# Reshaping a nanobody interface with CutA

The target is CutA, a divalent-cation tolerance protein from Alphaproteobacteria. The nanobody's site spans two helices, neighbouring loops and a stretch of strand, mixing acidic side chains with nonpolar patches.

Target sequence: MSHSWTYTTWPDPDSAEAAAKQLIEEKLCACANVFRGMISVYRWQGKVETAQEAIMVLKTRTDLAPALCERIVALHPHDEPCVLSLPVDTAGSAAGFLDWIDRETRPSS

Starting nanobody: QVQLVESGGGLVQPGGSLRLSCAASGFTIGSRNVTWVRQAPGKGPEWIAVIGRTGVTLRTDSTKGRFTISRDNAKNTLYLQMTSLKPEDTALYYCAKYRFGNSGIEYRGPGTQVTVSS

The two are predicted to dock like this:
């Protein structure tokens, strides 16, 4: 079983937290971490600008990552949100934590 | 040119209800993710709720389920139904559309004042 963490950015930590609760309830990820106080630097209409944002990192099974991405896009305040999936190195990770991700993303019977 | 105009605010007693409206022109409200934000005096902006292009909604836990976002695509209008209002809900309420991939506001309205006091 492969695992991924998904890097996302949000206009504020409250929207990230609300999304995290919904996504975990739907079993699309096992957990999420919300980080306040991110300075985003980007180009907009030819100019380099900055904004205050939040980061949220979610941990899930790799086979769920596409569905997680689609769900985040559907409920995100931004039209075209930052949602990037990165692989987790299984051999370099704590096996008990990876097993926990599997358990928390399994459909209930 | 894009405009967002809020209305429906005012003075209301604790426990009362208000329905805020945000009329959009210059873009189709149903084709974008659109957000309600409030700002109390001396405080930073606080996200309240978003409705996405597909109609999926998300709202802040801080209002304990008392506020509901919706829209009427035929009228190109966004709504915020507010119930069980409390003095801490006193703020300027405005609707906003964020820029692509960041927290910069692309469009916002001037806002409508909600004051909850006896």
């Amino acid at each position: 079983m492969s695992h991924s963490w998904t890097y996302t950015t949000w206009p504020d930590p409250d929207s990230a937290e609300a999304a995290a609760k919904q996504l975990i309830e739907e079993k699309l990820c096992a957990c999420a971490n919300v980080f306040r106080g991110m300075i985003s630097v980007y180009r907009w209409q030819g100019k380099v600008e900055t904004a205050q944002e939040a980061i949220m990192v979610l941990k899930t099974r790799t086979d769920l990552a596409p569905a997680l991405c689609e769900r985040i896009v559907a409920l995100h305040p931004h039209d075209e949100p930052c949602v990037l999936s990165l692989p987790v190195d299984t051999a370099g990770s704590a096996a008990g934590f990876l097993d926990w991700i599997d358990r928390e993303t399994r459909p209930s019977s | 040119q894009v405009q967002l105009v809020e209305s429906g605010g005012g003075l209301v007693q604790p426990g009362g209800s208000l329905r805020l409206s945000c009329a959009a022109s210059g873009f189709t409200i149903g084709s974008r993710n659109v957000t309600w934000v409030r700002q109390a005096p001396g405080k930073g902006p606080e996200w309240i709720a978003v409705i996405g292009r597909t109609g999926v909604t998300l709202r802040t836990d801080s209002t304990k389920g008392r506020f509901t976002i919706s829209r009427d695509n035929a009228k190109n209008t966004l709504y915020l139904q507010m119930t069980s209002l409390k003095p801490e809900d006193t703020a300027l309420y405005y609707c906003a559309k964020y820029r692509f991939g960041n927290s910069g506001i692309e469009y916002r309205g001037p806002g409508t004042q909600v004051t909850v006091s006896s």

Every structure here is a model, and every verdict on binding is predicted from it rather than measured. Numbering runs sequentially along each chain, without an antibody scheme, and residues belong to the nanobody unless marked as the target's.

At the start, R32, R53 and K97 surround target D79 with salt bridges, while N33 hydrogen-bonds to the backbone of the same loop. Y98 rests against target P11, P77 and H78, and R99 reaches target W44 and E49. W47 and L58 cover the helix around target A18. Each step is made from, and compared with, the best design so far, called the baseline.

## Step 1: R32->Q/F100->H/E106->R

With R32->Q/F100->H/E106->R, the modelled interaction gets weaker. The old residues provide a salt bridge to target D79 and packing against target E80 and W44. The variant cannot be placed reliably, so its contacts are unknown and no single swap can be blamed.

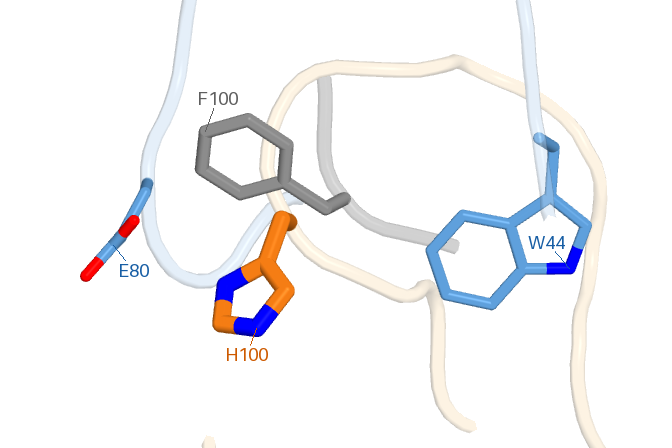
F100->H near target W44 and E80, with the old side chain gray, the new one orange and target residues blue. Throughout, dashed lines are the polar contacts of just the one model drawn; a bond that most other predictions lack is treated as absent in the text.

## Step 2: R32->H/V56->A/F100->G

R32->H/V56->A/F100->G makes the modelled interaction much stronger and becomes the baseline. In CDR1, H32 replaces the salt bridge to target D79 with a hydrogen bond and packing. In CDR2, position 56 shifts its contact from target L75 to A74. In CDR3, G100 gives up the ring's contact with target E80 but forms backbone-to-backbone hydrogen bonds with target D79 and E80. Glycine may let the main chains approach, though the three contributions cannot be separated.

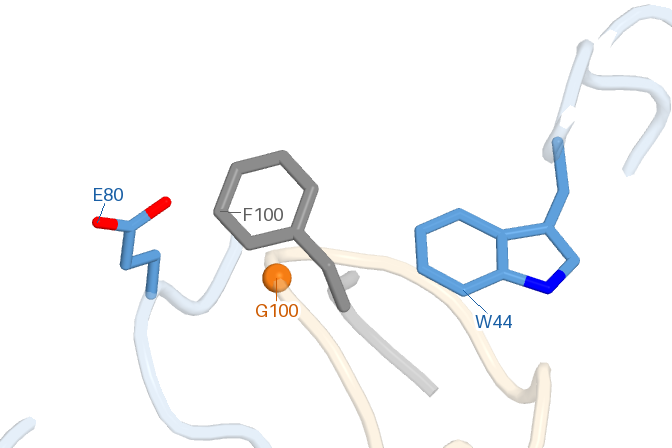
F100->G beside target W44 and E80.

## Step 3: T35->Y/Y98->Q

The modelled interaction weakens sharply with T35->Y/Y98->Q. Y35 packs against target P77, which threonine only grazes. Q98 hydrogen-bonds to target H78 but loses the ring's contacts with target P11 and P77. Despite some new contacts elsewhere, K97 also loses its salt bridge to target D79. The missing ring is a plausible cause, although the bulkier residue 35 could contribute.

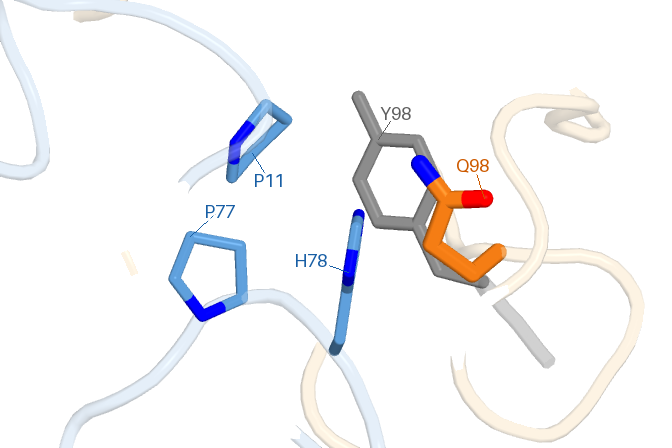
Y98->Q with target P11, P77 and H78.

## Step 4: G52->W/N102->I

G52->W/N102->I leaves the modelled interaction much weaker. In the baseline, G52 lies just within reach of target A74, while N102 packs against target Y42 and makes a backbone hydrogen bond to target H78. Tryptophan may not fit in a glycine's place, but without a trustworthy model of the complex that remains a guess.

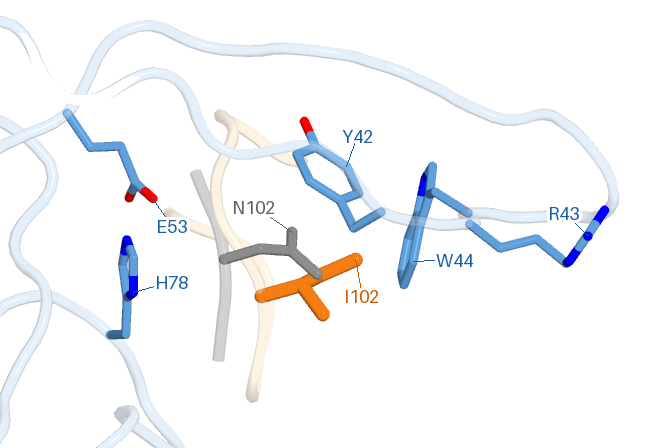
N102->I among target Y42, R43, W44, E53 and H78.

## Step 5: Y98->K

Y98->K weakens the modelled interaction. Lysine still lies along target P11 and H78 but loses target P77, and a new contact between T35 and that proline does not compensate. A flat ring probably covers this proline and histidine surface better than a flexible, charged chain.

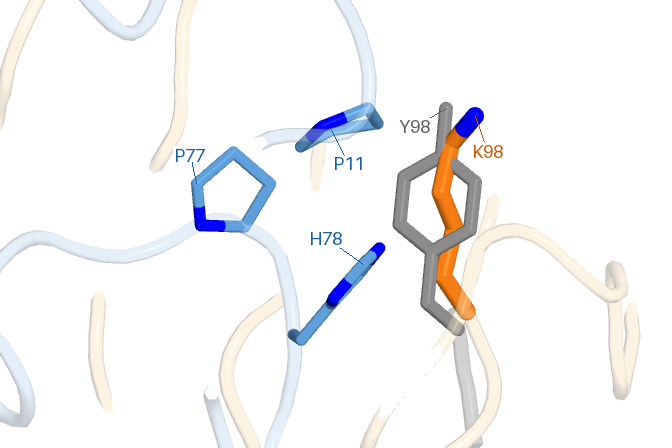
Y98->K against target P11, P77 and H78.

## Step 6: G100->D/G101->F

The modelled interaction gets stronger with G100->D/G101->F, and both swaps carry forward. F101 packs against target E80, which glycine hardly reaches. D100 keeps the backbone bond to target E80, although its charge sits close to that of target D79. R99 gains a backbone hydrogen bond to target H78, while S103 loses some contact. The added packing may outweigh the repulsion.

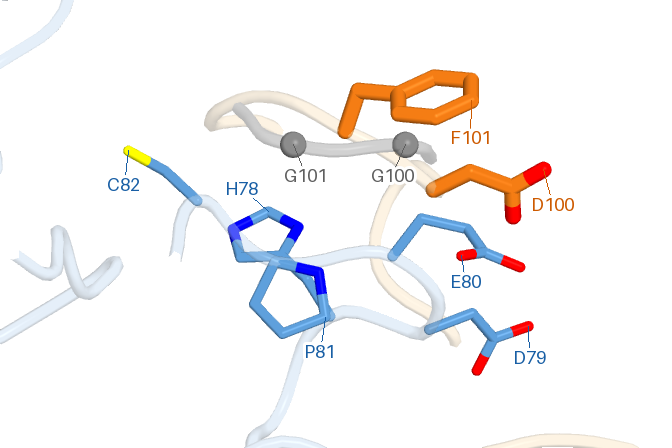
G100->D/G101->F along target H78, D79, E80, P81 and C82.

## Step 7: T54->S/S103->N

T54->S/S103->N leaves the modelled interaction about the same, so the baseline stays. Position 54 only skims target A74 either way. N103 adds packing with target P11 and A51 and hydrogen bonds with target Y42 and Q52, while R99 loses its backbone bond to target H78. The extra contacts bring no net gain.

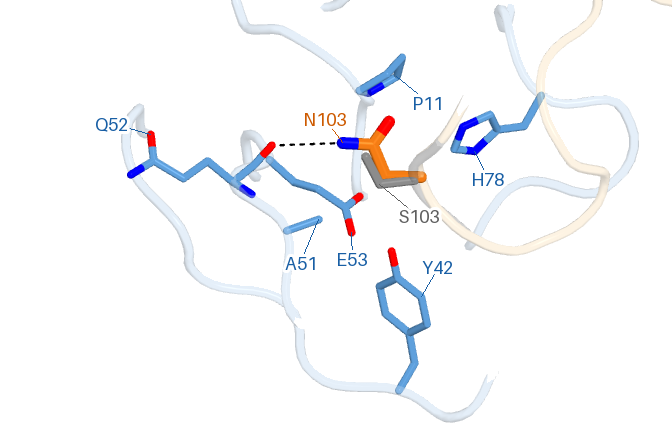
S103->N amid target P11, Y42, A51, Q52, E53 and H78.

## Step 8: D100->S/N102->L

After D100->S/N102->L, the modelled interaction is essentially unchanged, and neither swap is kept. S100 removes the charge beside target D79 and retains the backbone bond to target E80. L102 extends its packing from target Y42 to W44, but R99 and S103 each lose a backbone hydrogen bond. Gains and losses may cancel.

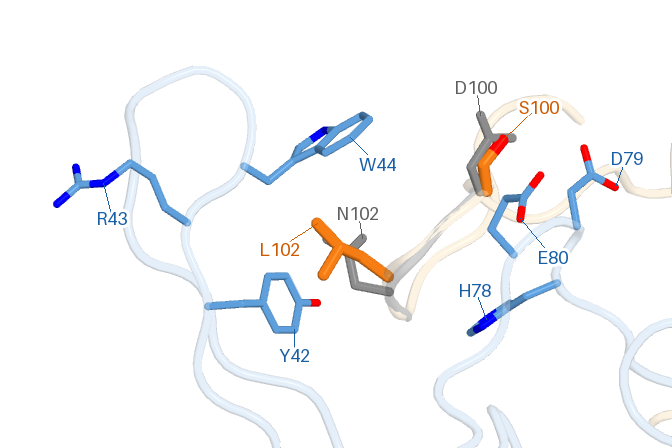
D100->S/N102->L with target Y42, R43, W44, H78, D79 and E80.

## Step 9: H32->A/S103->V

H32->A/S103->V gives a weaker modelled interaction. Alanine cannot keep histidine's hydrogen bond or packing with target D79. V103 packs against target Y42, A51 and E53, and its backbone bond moves from target E53 to Y42. Either swap could be responsible.

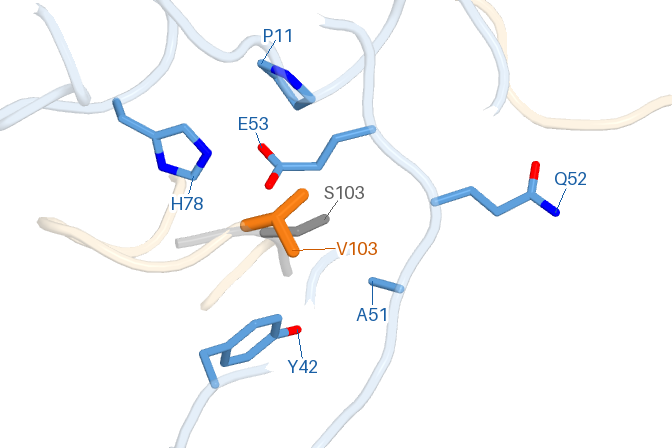
S103->V near target P11, Y42, A51, Q52, E53 and H78.

## Step 10: H32->R/N33->K/N102->M

The modelled interaction gets weaker with H32->R/N33->K/N102->M. Locally, each swap looks reasonable: R32 regains the salt bridge to target D79, K33 retains the hydrogen bonds to the backbone of target V73, H76 and H78, and M102 reaches target W44. However, R53 and R99 lose hydrogen bonds to the target loop, and A56 leaves target A74. The longer side chains may disturb their neighbours' fit.

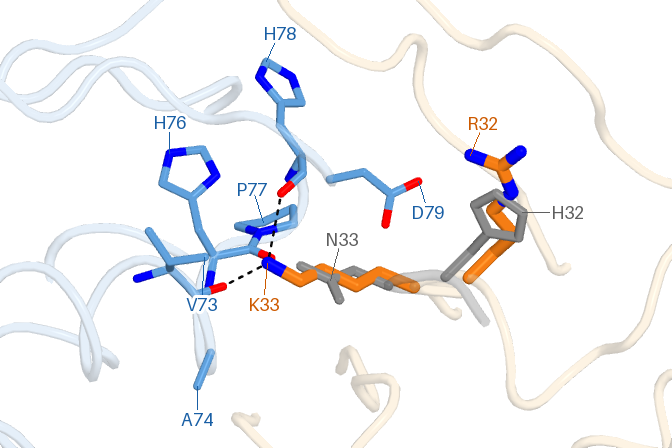
H32->R/N33->K beside target V73, A74, H76, P77, H78 and D79.

## Step 11: L58->D/F101->R

With L58->D/F101->R, the modelled interaction holds steady, and the baseline is retained. In CDR2, D58 trades packing against target A19 and L75 for hydrogen bonds to target Q22 and the backbone of target A19. R101 still lies against target E80 and adds a salt bridge to it. Polar contacts seem able to stand in for nonpolar ones here, at least together.

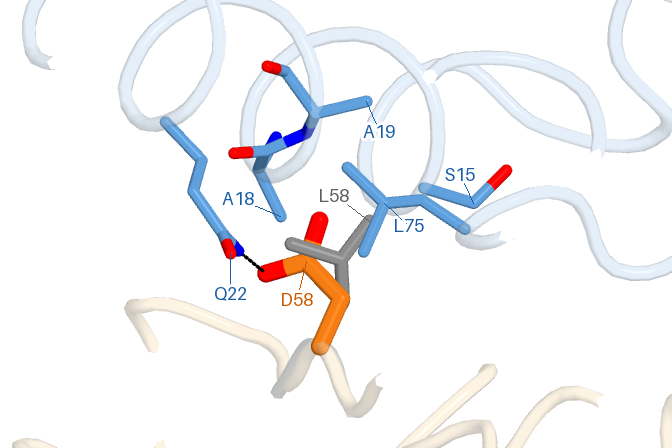
L58->D facing target S15, A18, A19, Q22 and L75.

## Step 12: H32->N/R53->A

H32->N/R53->A weakens the modelled interaction. N32 scarcely reaches target D79, and A53 loses both arginine's salt bridge to that residue and its hydrogen bond to the backbone. Both swaps strip partners from the same aspartate, which suggests that it is an anchor.

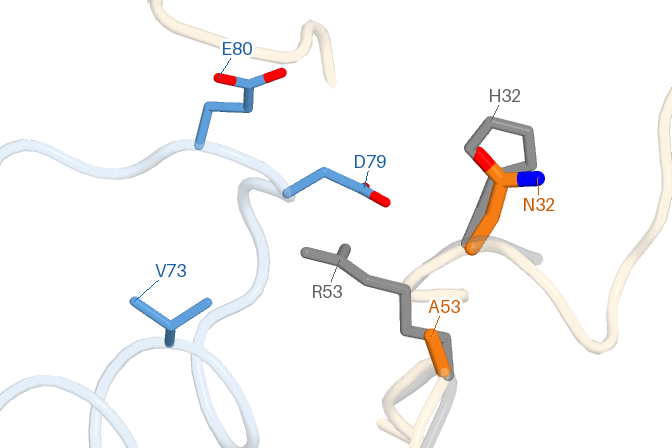
H32->N/R53->A around target V73, D79 and E80.

## Step 13: D100->G

D100->G makes no appreciable difference to the modelled interaction, so D100 stays. Glycine keeps the backbone bond to target E80 while shedding both the side-chain packing and the charge near target D79. Because this variant retains F101, the comparison points to phenylalanine as the useful swap in step 6.

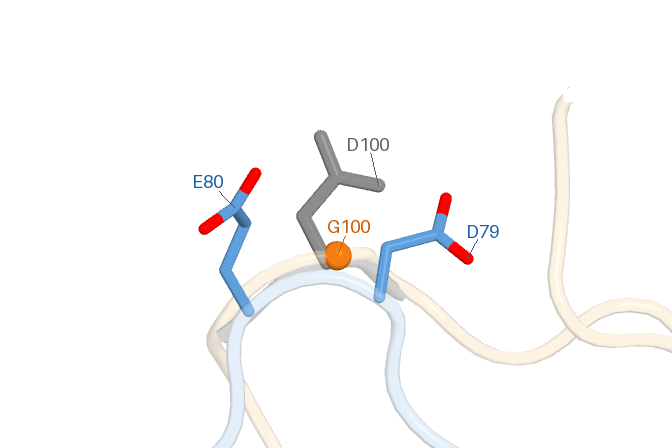
D100->G next to target D79 and E80.

## Step 14: S31->H

The modelled interaction stays level with S31->H, which is not carried forward. Both residues only brush target D79, so this CDR1 position appears to lie at the rim of the interface.

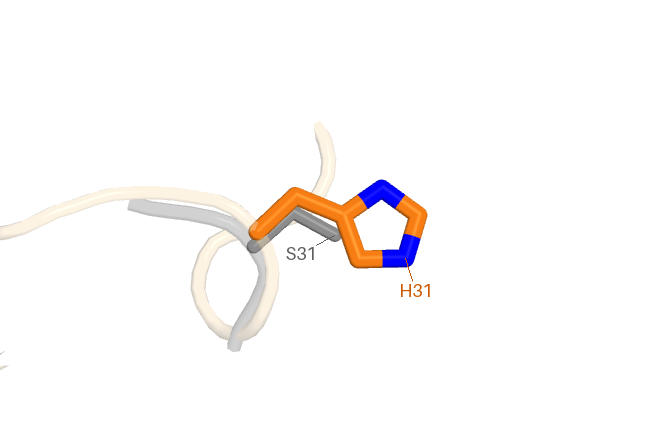
S31->H, with no target residue close enough to draw.

## Step 15: A56->W/R59->L/R99->S

A56->W/R59->L/R99->S makes the modelled interaction much weaker. Serine removes the long, cationic side chain that lies against target W44 and pairs with target E49. Tryptophan adds bulk where A56 meets target A74, while R59 has only marginal contact with target A18 to lose. The first two changes are the likelier causes, but the variant's placement is too uncertain to tell.

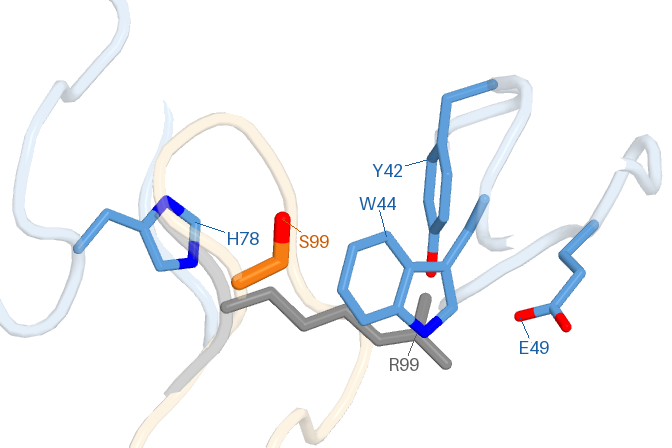
R99->S with target Y42, W44, E49 and H78.

## Step 16: Y98->V

With Y98->V, the modelled interaction gets far weaker. Valine touches target P77 and H78 but no longer spans across to target P11. Framework residue W47 moves onto that proline and loses target D14, S15 and A18. The tyrosine may therefore help seat the wider interface.

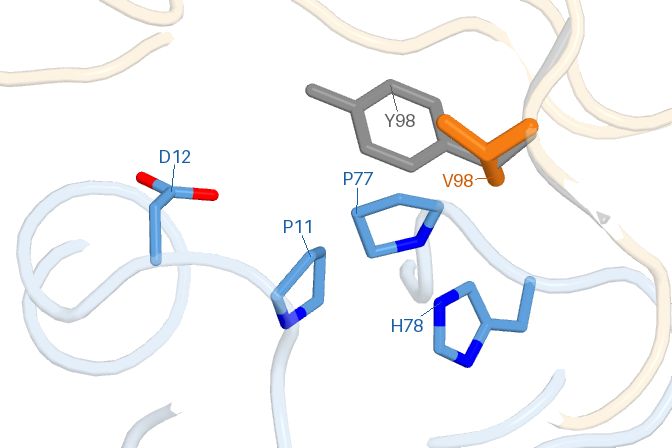
Y98->V near target P11, D12, P77 and H78.

## Step 17: S103->I

S103->I yields a weaker modelled interaction. Isoleucine packs against target A51 and E53, and its backbone bond switches from target E53 to Y42, as valine's does. Asparagine makes that switch without penalty in step 7, so the trouble may be a branched, nonpolar side chain beside the target's acid.

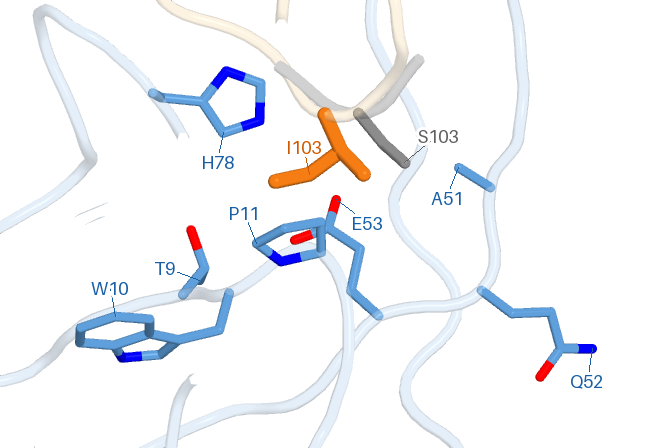
S103->I among target T9, W10, P11, A51, Q52, E53 and H78.

## Step 18: S103->G

S103->G strengthens the modelled interaction and is kept. G103 retains the backbone bond to target E53 and adds one to target H78, while R99 and N102 lose theirs to that histidine. R99 gains a hydrogen bond to target Y42, and E106 packs against target W44. Glycine's small size and flexibility probably let CDR3 settle more closely.

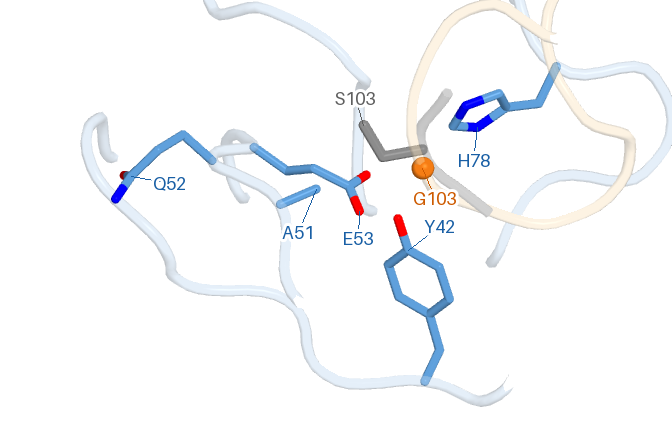
S103->G with target Y42, A51, Q52, E53 and H78.

## The combined design: R32->H/V56->A/F100->D/G101->F/S103->G

The best design overall accumulates steps 2, 6 and 18. Its modelled interaction is much stronger than the starting nanobody's, and its interface is predicted with confidence.

Final nanobody: QVQLVESGGGLVQPGGSLRLSCAASGFTIGSHNVTWVRQAPGKGPEWIAVIGRTGATLRTDSTKGRFTISRDNAKNTLYLQMTSLKPEDTALYYCAKYRDFNGGIEYRGPGTQVTVSS

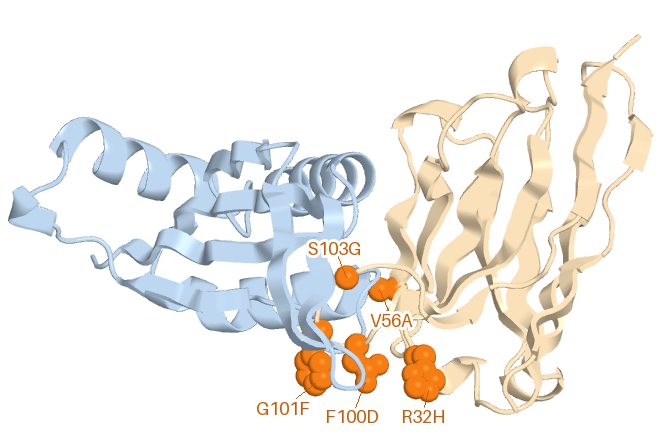
The whole final complex, with the target pale blue, the nanobody pale orange and side chains that differ from the start as orange spheres.

## What CutA wants from a binder

The predictions favor surrounding target D79 with hydrogen-bonding and cationic partners, here H32, N33, R53 and K97. They favor tyrosine at 98, spanning target P11, P77 and H78. The best models also retain R99 against target W44 and E49, W47 on the helix and a small residue at 56, although none is tested alone.

Along CDR3, the models prefer backbone hydrogen bonding at 100, where glycine, serine and aspartate all serve, a large side chain at 101 against target E80, and glycine at 103. Positions 31, 54 and 58 appear tolerant of the swaps tried.

The predictions argue against losing the ring at 98, removing partners of target D79, or putting branched, nonpolar residues at 103. More tentatively, they disfavor tryptophan at 52 or 56.